# Mutating a minibinder against a Myceligenerans SUKH superfamily protein

Target sequence: MMLQENLARLKEVLRSAGRPVVDALLPGIEIDSSRSTRGPFPDDARVWFAWTSGLRESPVLTVDESSLIPGYYPISLEESRGYVEAWGANAAHDVGGEHYLPFLGAPNGDNYAFVWSPDGYTGIAGFLVGESVEIEFTSLEQMLSYVLECYAEGAFYVDSAGLLSMNADLCDAILEQIQD

Starting binder: MRLPEIDANSMPPEEVAAIILLYEALYLAAGIDLKEARERVDASLSTDGSKSLKEIIFARRDRRRR

Folding the sequences together gives this model.
Amino acid sequence: MMLQENLARLKEVLRSAGRPVVDALLPGIEIDSSRSTRGPFPDDARVWFAWTSGLRESPVLTVDESSLIPGYYPISLEESRGYVEAWGANAAHDVGGEHYLPFLGAPNGDNYAFVWSPDGYTGIAGFLVGESVEIEFTSLEQMLSYVLECYAEGAFYVDSAGLLSMNADLCDAILEQIQD
Amino acid sequence: MRLPEIDANSMPPEEVAAIILLYEALYLAAGIDLKEARERVDASLSTDGSKSLKEIIFARRDRRRR
């Protein structure tokens, strides 16, 4: 299954749900591993940022309107550095990572990030303010499979007020299926 | 103990999110159980948007704390 196909499908799911974020996505960029002091970026990070480099600054969207999944929106490399500054360079050490690159953000500093070390790619960690850092997905493909299934099953949905919301119990059930 | 209403229309979303977590922590520190603490946080929220944000924030913490 091709990762780029799942990203295109995510965009179609969001468009069908009438989500403003679809029209706000900036074009992708190539992240240049040859100039990185953090070693080579994992392939997942290159694929993600080649798909989108963040959100247009205008028009200004709310957090909800910007979200790709409930509560989380795509961020630029510049914004990603801001999350690393806030969390600290060593924040991924508890999960065995030497480096991390936030790619989805939330307003309070919660984020999802690619995590790696010079000897390998660890996966995608969830960073929750006040909680331990944990690897939540082994790959972007696993994360996208979960996200697409949540939309398909109605675990992610647009409520009667027009807000992107979630059914937490159904999300948990889908996650167990994906990680089985 | 009941903490003041959170007026999401008058503050940035990062402040709303921080106050949601702070209120839960203050209620728990006062000896109020988790279910009631969250009911009191919900009762303090003024908009559908802030209640949706609260649900997302708490769902993520619940999964992490299992």
């Amino acid at each position: 299954m091709m990762l780029q196909e799942n990203l295109a499908r995510l965009k179609e799911v969001l468009r069908s749900a009438g989500r403003p974020v679809v029209d706000a996505l900036l074009p992708g960029i190539e992240i240049d591993s040859s100039r990185s002091t953090r070693g080579p970026f994992p392939d997942d990070a290159r694929v993600w940022f080649a798909w989108t480099s963040g959100l247009r600054e205008s028009p200004v969207l709310t957090v909800d309107e910007s979200s790709l999944i409930p509560g989380y929106y795509p961020i630029s490399l510049e914004e990603s550095r801001g999350y690393v500054e806030a969390w600290g360079a060593n924040a991924a050490h508890d999960v065995g990572g030497e480096h991390y690159l936030p790619f989805l953000g939330a307003p309070n500093g919660d984020n999802y990030a690619f995590v790696w070390s010079p000897d390998g790619y660890t996966g995608i960690a969830g960073f929750l303010v006040g909680e331990s850092v944990e690897i939540e997905f082994t790959s972007l493909e696993q994360m996208l499979s979960y996200v697409l299934e949540c939309y398909a099953e109605g675990a992610f949905y647009v409520d009667s007020a027009g807000l992107l919301s979630m059914n937490a119990d159904l999300c948990d059930a889908i996650l167990e299926q994906i990680q089985d | 103990m009941r903490l003041p209403e959170i007026d999401a229309n008058s503050m940035p979303p990062e402040e709303v999110a921080a106050i949601i977590l702070l209120y839960e922590a203050l209620y728990l520190a006062a000896g109020i159980d988790l279910k009631e603490a969250r009911e009191r946080v919900d009762a303090s929220l003024s908009t559908d948007g802030s209640k949706s944000l609260k649900e997302i924030i708490f769902a993520r913490r619940d999964r992490r704390r299992r």

The site on this SUKH superfamily protein mixes acidic residues (Asp110, Glu131, Glu134, Glu136, Asp172) with aromatic and nonpolar ones (Tyr72, Tyr112, Leu128, Met166). The binder meets them with its third helix and tail, while its first helix rests on target Val63, Pro107 and Asn108.

Every structure and outcome here comes from comparing computed predictions, and none is measured.

## Leu21 to Met, Asp48 to Gly, Arg61 to Trp, Arg64 to Leu

Q: How do hydrophobic replacements in helix 3 fare, alongside helix 1 and loop mutations?

A: The design ranks far worse and binds in a different modelled pose. Arg61's salt bridge to target Asp110 disappears, as do Arg64's to target Glu134 and Glu136. Neither replacement finds a lasting contact, so lost charge pairing is a likely cause.

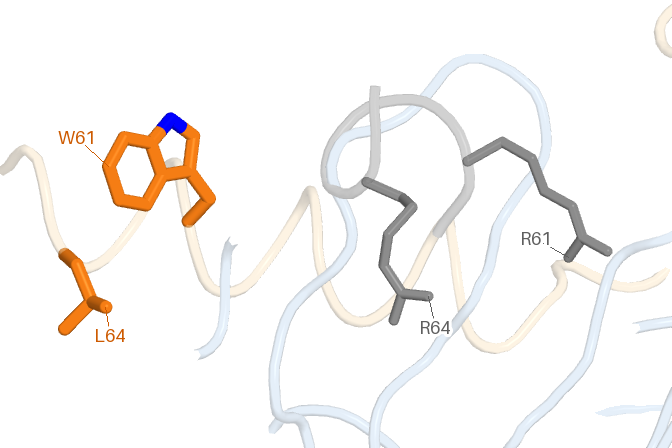
Arg64 to Leu and Arg61 to Trp, with the old binder overlaid on the new pose, old side chains gray, new ones orange, and no target residue (otherwise blue) near enough to draw. Here and below, any dashes link polar atoms that lie close in one sampled model; the text counts only contacts that most of the models share.

## Arg63 to Phe, Arg65 to Lys

Q: What do a ring and a lysine do late in helix 3?

A: They rank far worse, and the binder cannot be placed reliably. The arginines pair with target Asp172 and Glu131, respectively. Lysine keeps the charge, but phenylalanine cannot form a salt bridge.

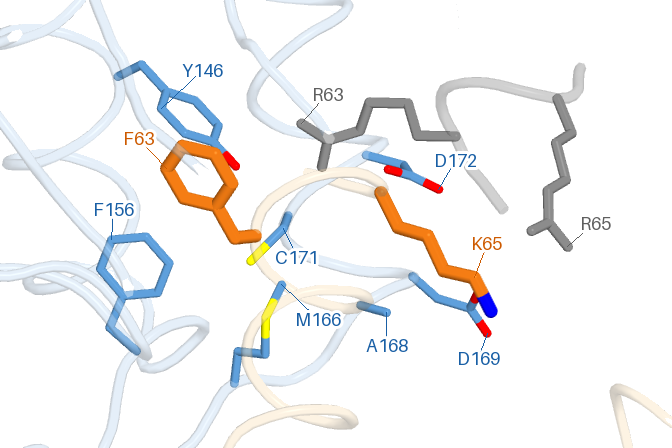
Arg63 to Phe and Arg65 to Lys, overlaid on the earlier pose near target Met166 and Asp172.

## Arg61 to Val, Arg66 to Lys

Q: What about valine in helix 3 and lysine at the tail?

A: This ranks far worse. Val61 only grazes target Glu131, and the salt bridges to target Asp110 and Asp172 vanish. The binder shifts, gaining contacts before helix 1 while that helix loses packing on target Pro107 and Asn108.

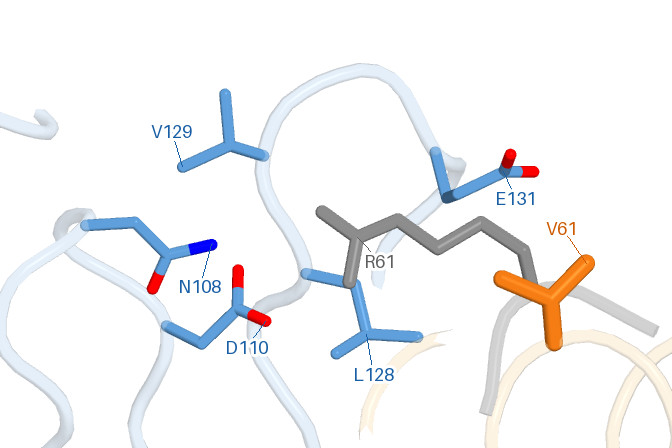
Arg61 to Val, with target Asp110, Leu128 and Glu131.

## Arg61 to His, Arg63 to Trp

Q: How does helix 3 do with these aromatic side chains?

A: The result ranks far worse, with no dependable pose. Tryptophan is neutral and histidine mostly so, which probably forfeits the pairing with target Asp172 and Asp110.

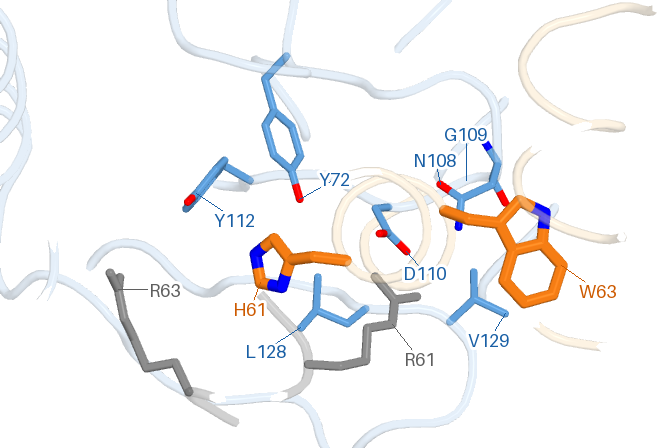
Arg61 to His and Arg63 to Trp, overlaid on the earlier pose near target Asp110 and Leu128.

## Ala17 to Pro, Arg60 to Met

Q: What follows from proline in helix 1 and methionine in helix 3?

A: The design ranks far worse, its placement uncertain. Arg60 hydrogen-bonds to target Tyr72 and Tyr112 and pairs with target Glu136, which methionine cannot reproduce. Proline may also distort helix 1 where Ala17 meets target Asn108.

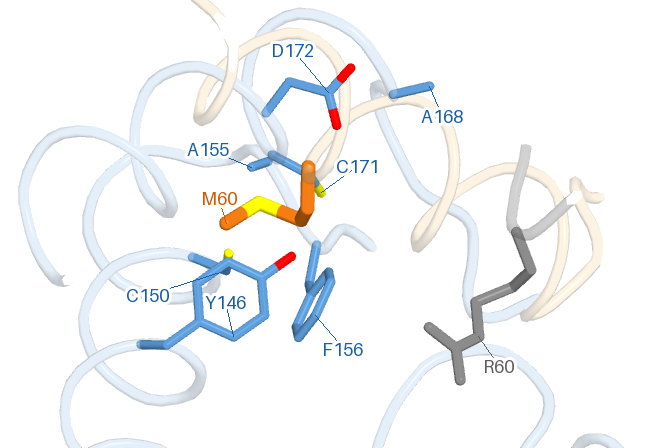
Arg60 to Met, overlaid on the earlier pose, with target Tyr146, Phe156 and Asp172.

## Arg61 to Tyr, Arg65 to His

Q: Do polar rings suit helix 3?

A: These rank far worse and yield no trustworthy pose. Both can hydrogen-bond, but that seems a poor substitute for salt bridges to target Asp110 and Glu131.

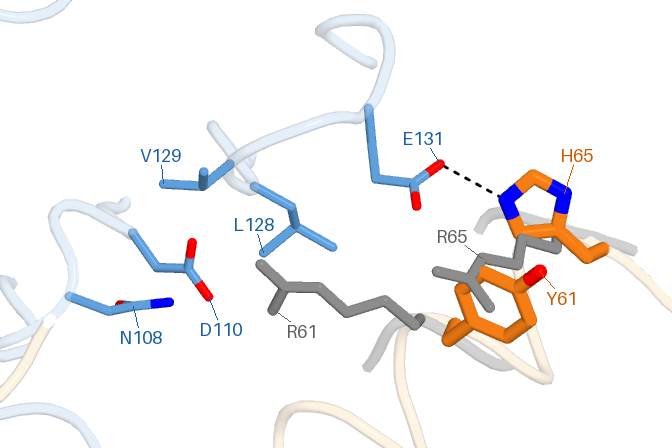
Arg61 to Tyr and Arg65 to His, with target Asp110 and Glu131.

## Arg61 to Ile, Arg63 to Ile

Q: How do branched, nonpolar side chains compare in this helix?

A: They too rank far worse, leaving the pose unresolved. Arg61 and Arg63 lie against target Leu128 and Leu175, respectively, while reaching acids. Isoleucine could offer only the packing.

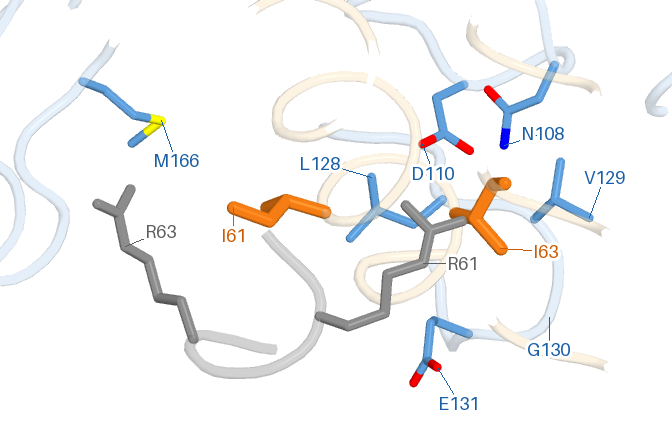
Arg61 to Ile and Arg63 to Ile, overlaid on the earlier pose near target Asp110, Leu128 and Met166.

## Ser10 to Arg, Pro13 to Ile, Asp42 to Glu, Ser50 to Asp

Q: What happens when the loops and first two helices change?

A: This ranks better and becomes the working design. Unlike the idle loop serines, Arg10 hydrogen-bonds to target Ala161's backbone and Asp50 to target Tyr157, despite the like charge of target Asp159 nearby. Ile13 keeps target Val63 and trades target Pro107 for Ser66 and Tyr73, while Glu42 merely brushes target Asn108.

As the pose shifts, binder Asn9 and Met11 pair their backbones with target Asp64 and Val63. No single mutation can claim the gain.

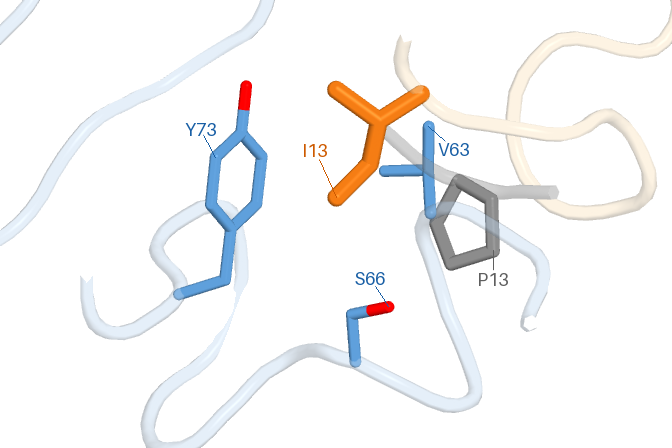
Pro13 to Ile, with the old binder overlaid on the new pose, beside target Val63, Ser66 and Tyr73.

## Arg10 to Lys, Asp50 to Trp, Leu53 to Phe, Arg64 to Ile

Q: How does this more hydrophobic set, in the loops and helix 3, perform?

A: It ranks worse than the working design. In a shifted pose, Trp50 meets target Val63 and Pro107, and Phe53 nestles among target Tyr72, Tyr146 and Phe156. That packing apparently cannot offset losing Arg64's salt bridges, Arg10's hydrogen bond and the backbone pairing of binder Asn9 and Met11.

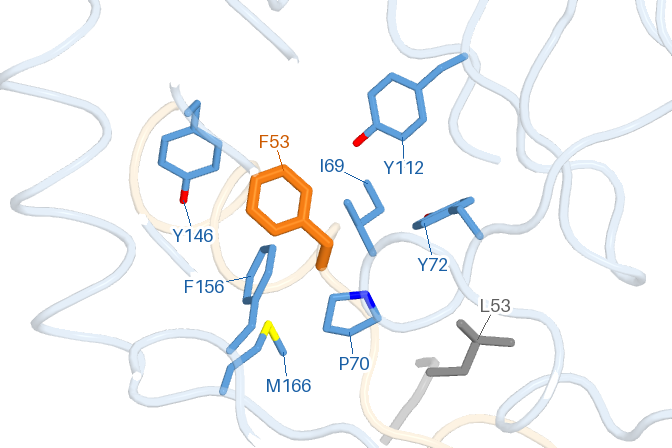
Leu53 to Phe, with the old binder overlaid on the new pose, among target Tyr72, Tyr146 and Phe156.

## Leu28 to Ile, Lys51 to Asn

Q: What do an isomer in helix 1 and an amide in a loop change?

A: The design ranks better, and both carry forward. Asn51 stays against target Ser165 and adds a hydrogen bond to target Met166's backbone. Position 28 has no stable target contact either way, though its contribution cannot be excluded.

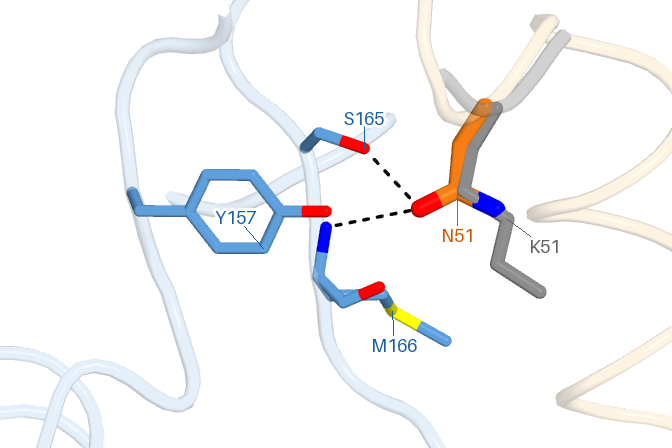
Lys51 to Asn, with target Tyr157, Ser165 and Met166.

## Arg64 to Ala, Arg65 to Glu

Q: What if helix 3 ends with a small residue and an acid?

A: That ranks worse. Ala64 cannot reach target Glu134 or Glu136, and Glu65 faces target Glu131 with a like charge, probably turning attraction into repulsion. Binder Asn51 also loses its contacts.

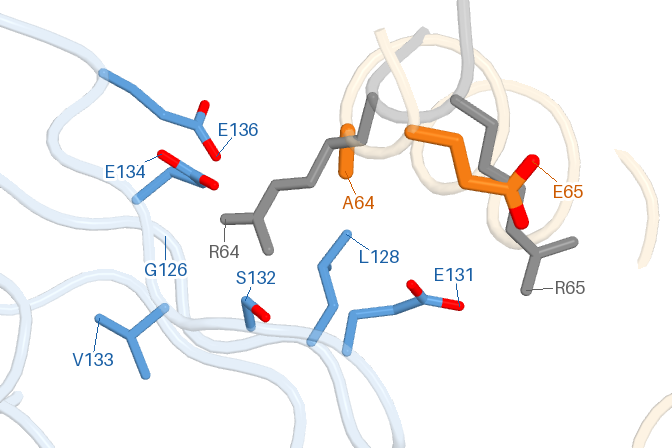
Arg64 to Ala and Arg65 to Glu, with target Glu131, Glu134 and Glu136.

## Thr47 to Ser, Ile57 to Tyr

Q: How does a smaller loop residue fare with a ring in helix 3?

A: The pair ranks better and joins the working design. Ile57 only skims the target, whereas Tyr57 lies against target Gly71, Tyr72, Ala106 and Asn108 and hydrogen-bonds to that glycine's backbone. Position 47 still grazes target Leu163. Filling unused space plausibly helps, though tyrosine is not tested alone.

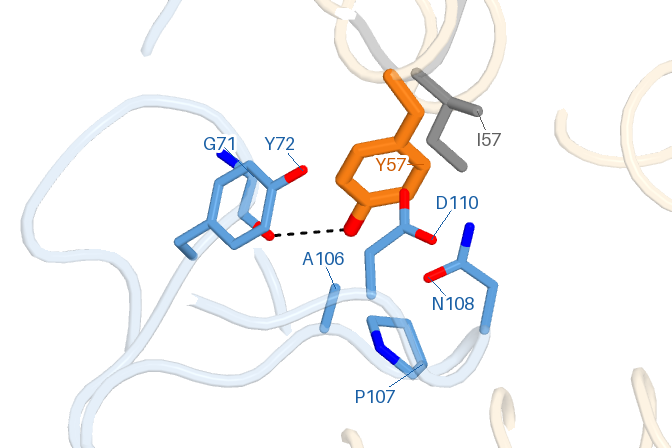
Ile57 to Tyr, with target Gly71, Tyr72, Ala106 and Asn108.

## Val16 to Ile, Arg60 to Gly

Q: What comes of adding bulk to helix 1 and trimming helix 3?

A: The design ranks far worse. Glycine gives up Arg60's bonds to target Tyr72 and Glu136 and may loosen the helix. Binder Arg63 picks up that glutamate without rescuing the design. Ile16 keeps target Pro107 but loses target Val63.

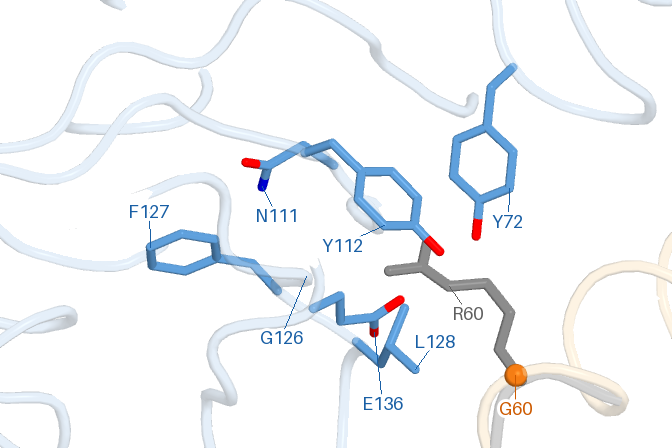
Arg60 to Gly, with target Tyr72, Tyr112 and Glu136.

## Asn9 to Ser, Glu42 to Lys, Asp48 to Met, Arg60 to Glu

Q: How do charge reversals in helices 2 and 3 combine with loop mutations?

A: Together they rank far worse, in a different pose. Ser9 preserves the backbone bonds and Lys42 gains a salt bridge to target Asp110, but Met48 and Glu60 hold no contact. Repulsion between binder Glu60 and target Glu136 may contribute.

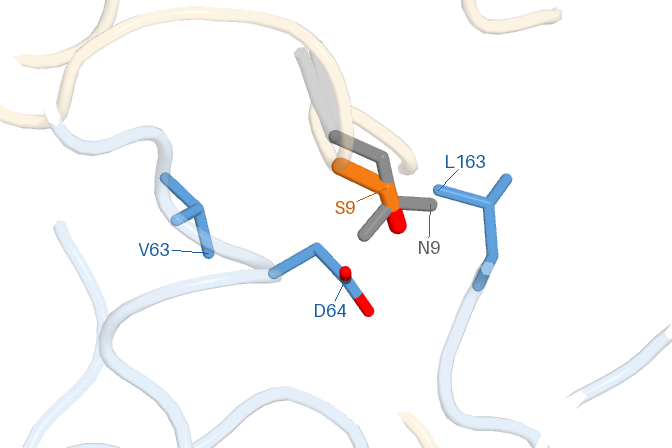
Asn9 to Ser, with target Val63, Asp64 and Leu163.

## Arg10 to His, Arg66 to Tyr

Q: What do rings do in the opening loop and tail?

A: They rank far worse. His10 loses the hold on target Ala161 and Leu163, and Tyr66 the salt bridge to target Asp172. Binder Asn9's backbone bonds also go, suggesting that both ends loosen.

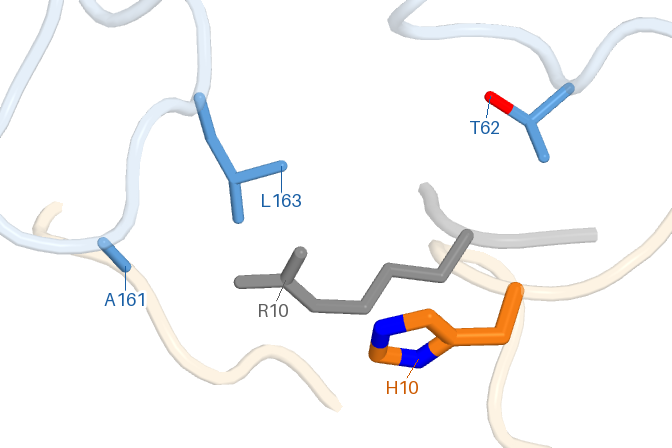
Arg10 to His, with target Thr62, Ala161 and Leu163.

## Arg10 to Lys, Ile13 to Pro, Asn51 to Ser, Tyr57 to Ile

Q: What if helix positions 13 and 57 revert while the loops change?

A: The combination ranks worse. Pro13 and Ser51 largely preserve their predecessors' contacts. The likelier costs are Lys10 missing target Ala161 and Ile57 abandoning target Gly71 and Tyr72.

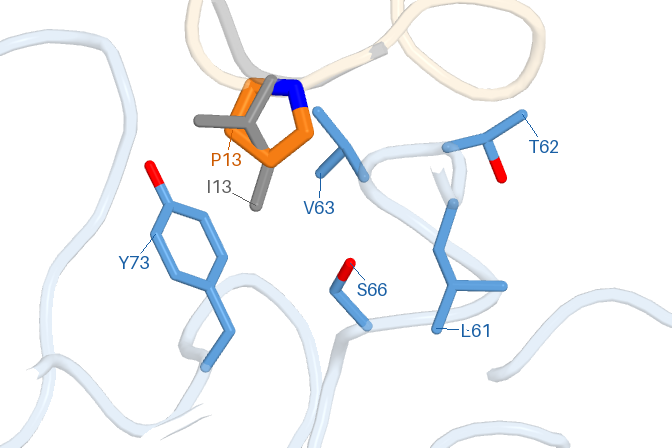
Ile13 to Pro, with target Thr62, Val63 and Tyr73.

## Ile13 to Thr, Ala17 to Leu, Ile56 to Leu, Arg64 to Met

Q: How does reshaping the contact faces of helices 1 and 3 turn out?

A: It ranks worse. Thr13 and Leu56 keep the same partners, while Leu17 eases off target Pro107. Met64 still lies against target Leu128 and Glu134 but forms no salt bridges or hydrogen bonds, suggesting that packing alone is insufficient here.

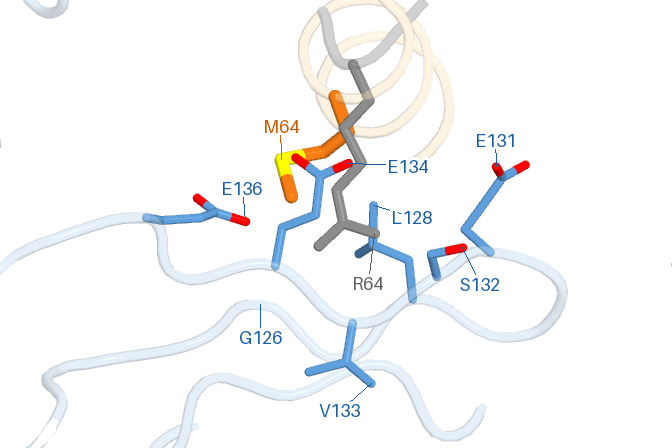
Arg64 to Met, with target Leu128, Glu134 and Glu136.

## What this target wants from a binder

The best design is the one that adds Thr47 to Ser and Ile57 to Tyr. It also carries Arg10, Ile13, Ile28, Glu42, Asp50 and Asn51, and ranks far better than the start, with a confidently predicted interface.

Final binder: MRLPEIDANRMPIEEVAAIILLYEALYIAAGIDLKEARERVEASLSSDGDNSLKEIYFARRDRRRR

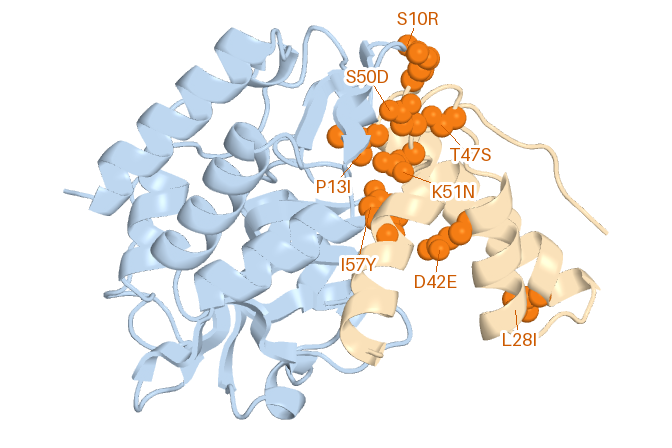
The final complex, with the target pale blue, the binder pale orange and side chains that differ from the start as orange spheres.

The predictions favor an arginine-rich third helix and tail. Binder Arg60 pairs with target Glu136, Arg61 with target Asp110, Arg64 with target Glu134 and Glu136, Arg65 with target Glu131, and Arg63 and Arg66 with target Asp172. Arginine probably suits this surface because its long stem packs while its charged tip forms bonds.

Around that core, they favor a hydrogen-bonding aromatic at binder position 57, nonpolar packing at 13 and 56, arginine at 10, short polar side chains at 50 and 51, and backbone pairing at 9 and 11. Because the mutations come in groups, these individual roles are inferences.

The predictions disfavor trading the interface arginines for hydrophobic, aromatic, small or acidic residues. Every design that replaces one, even with lysine, ranks worse or far worse.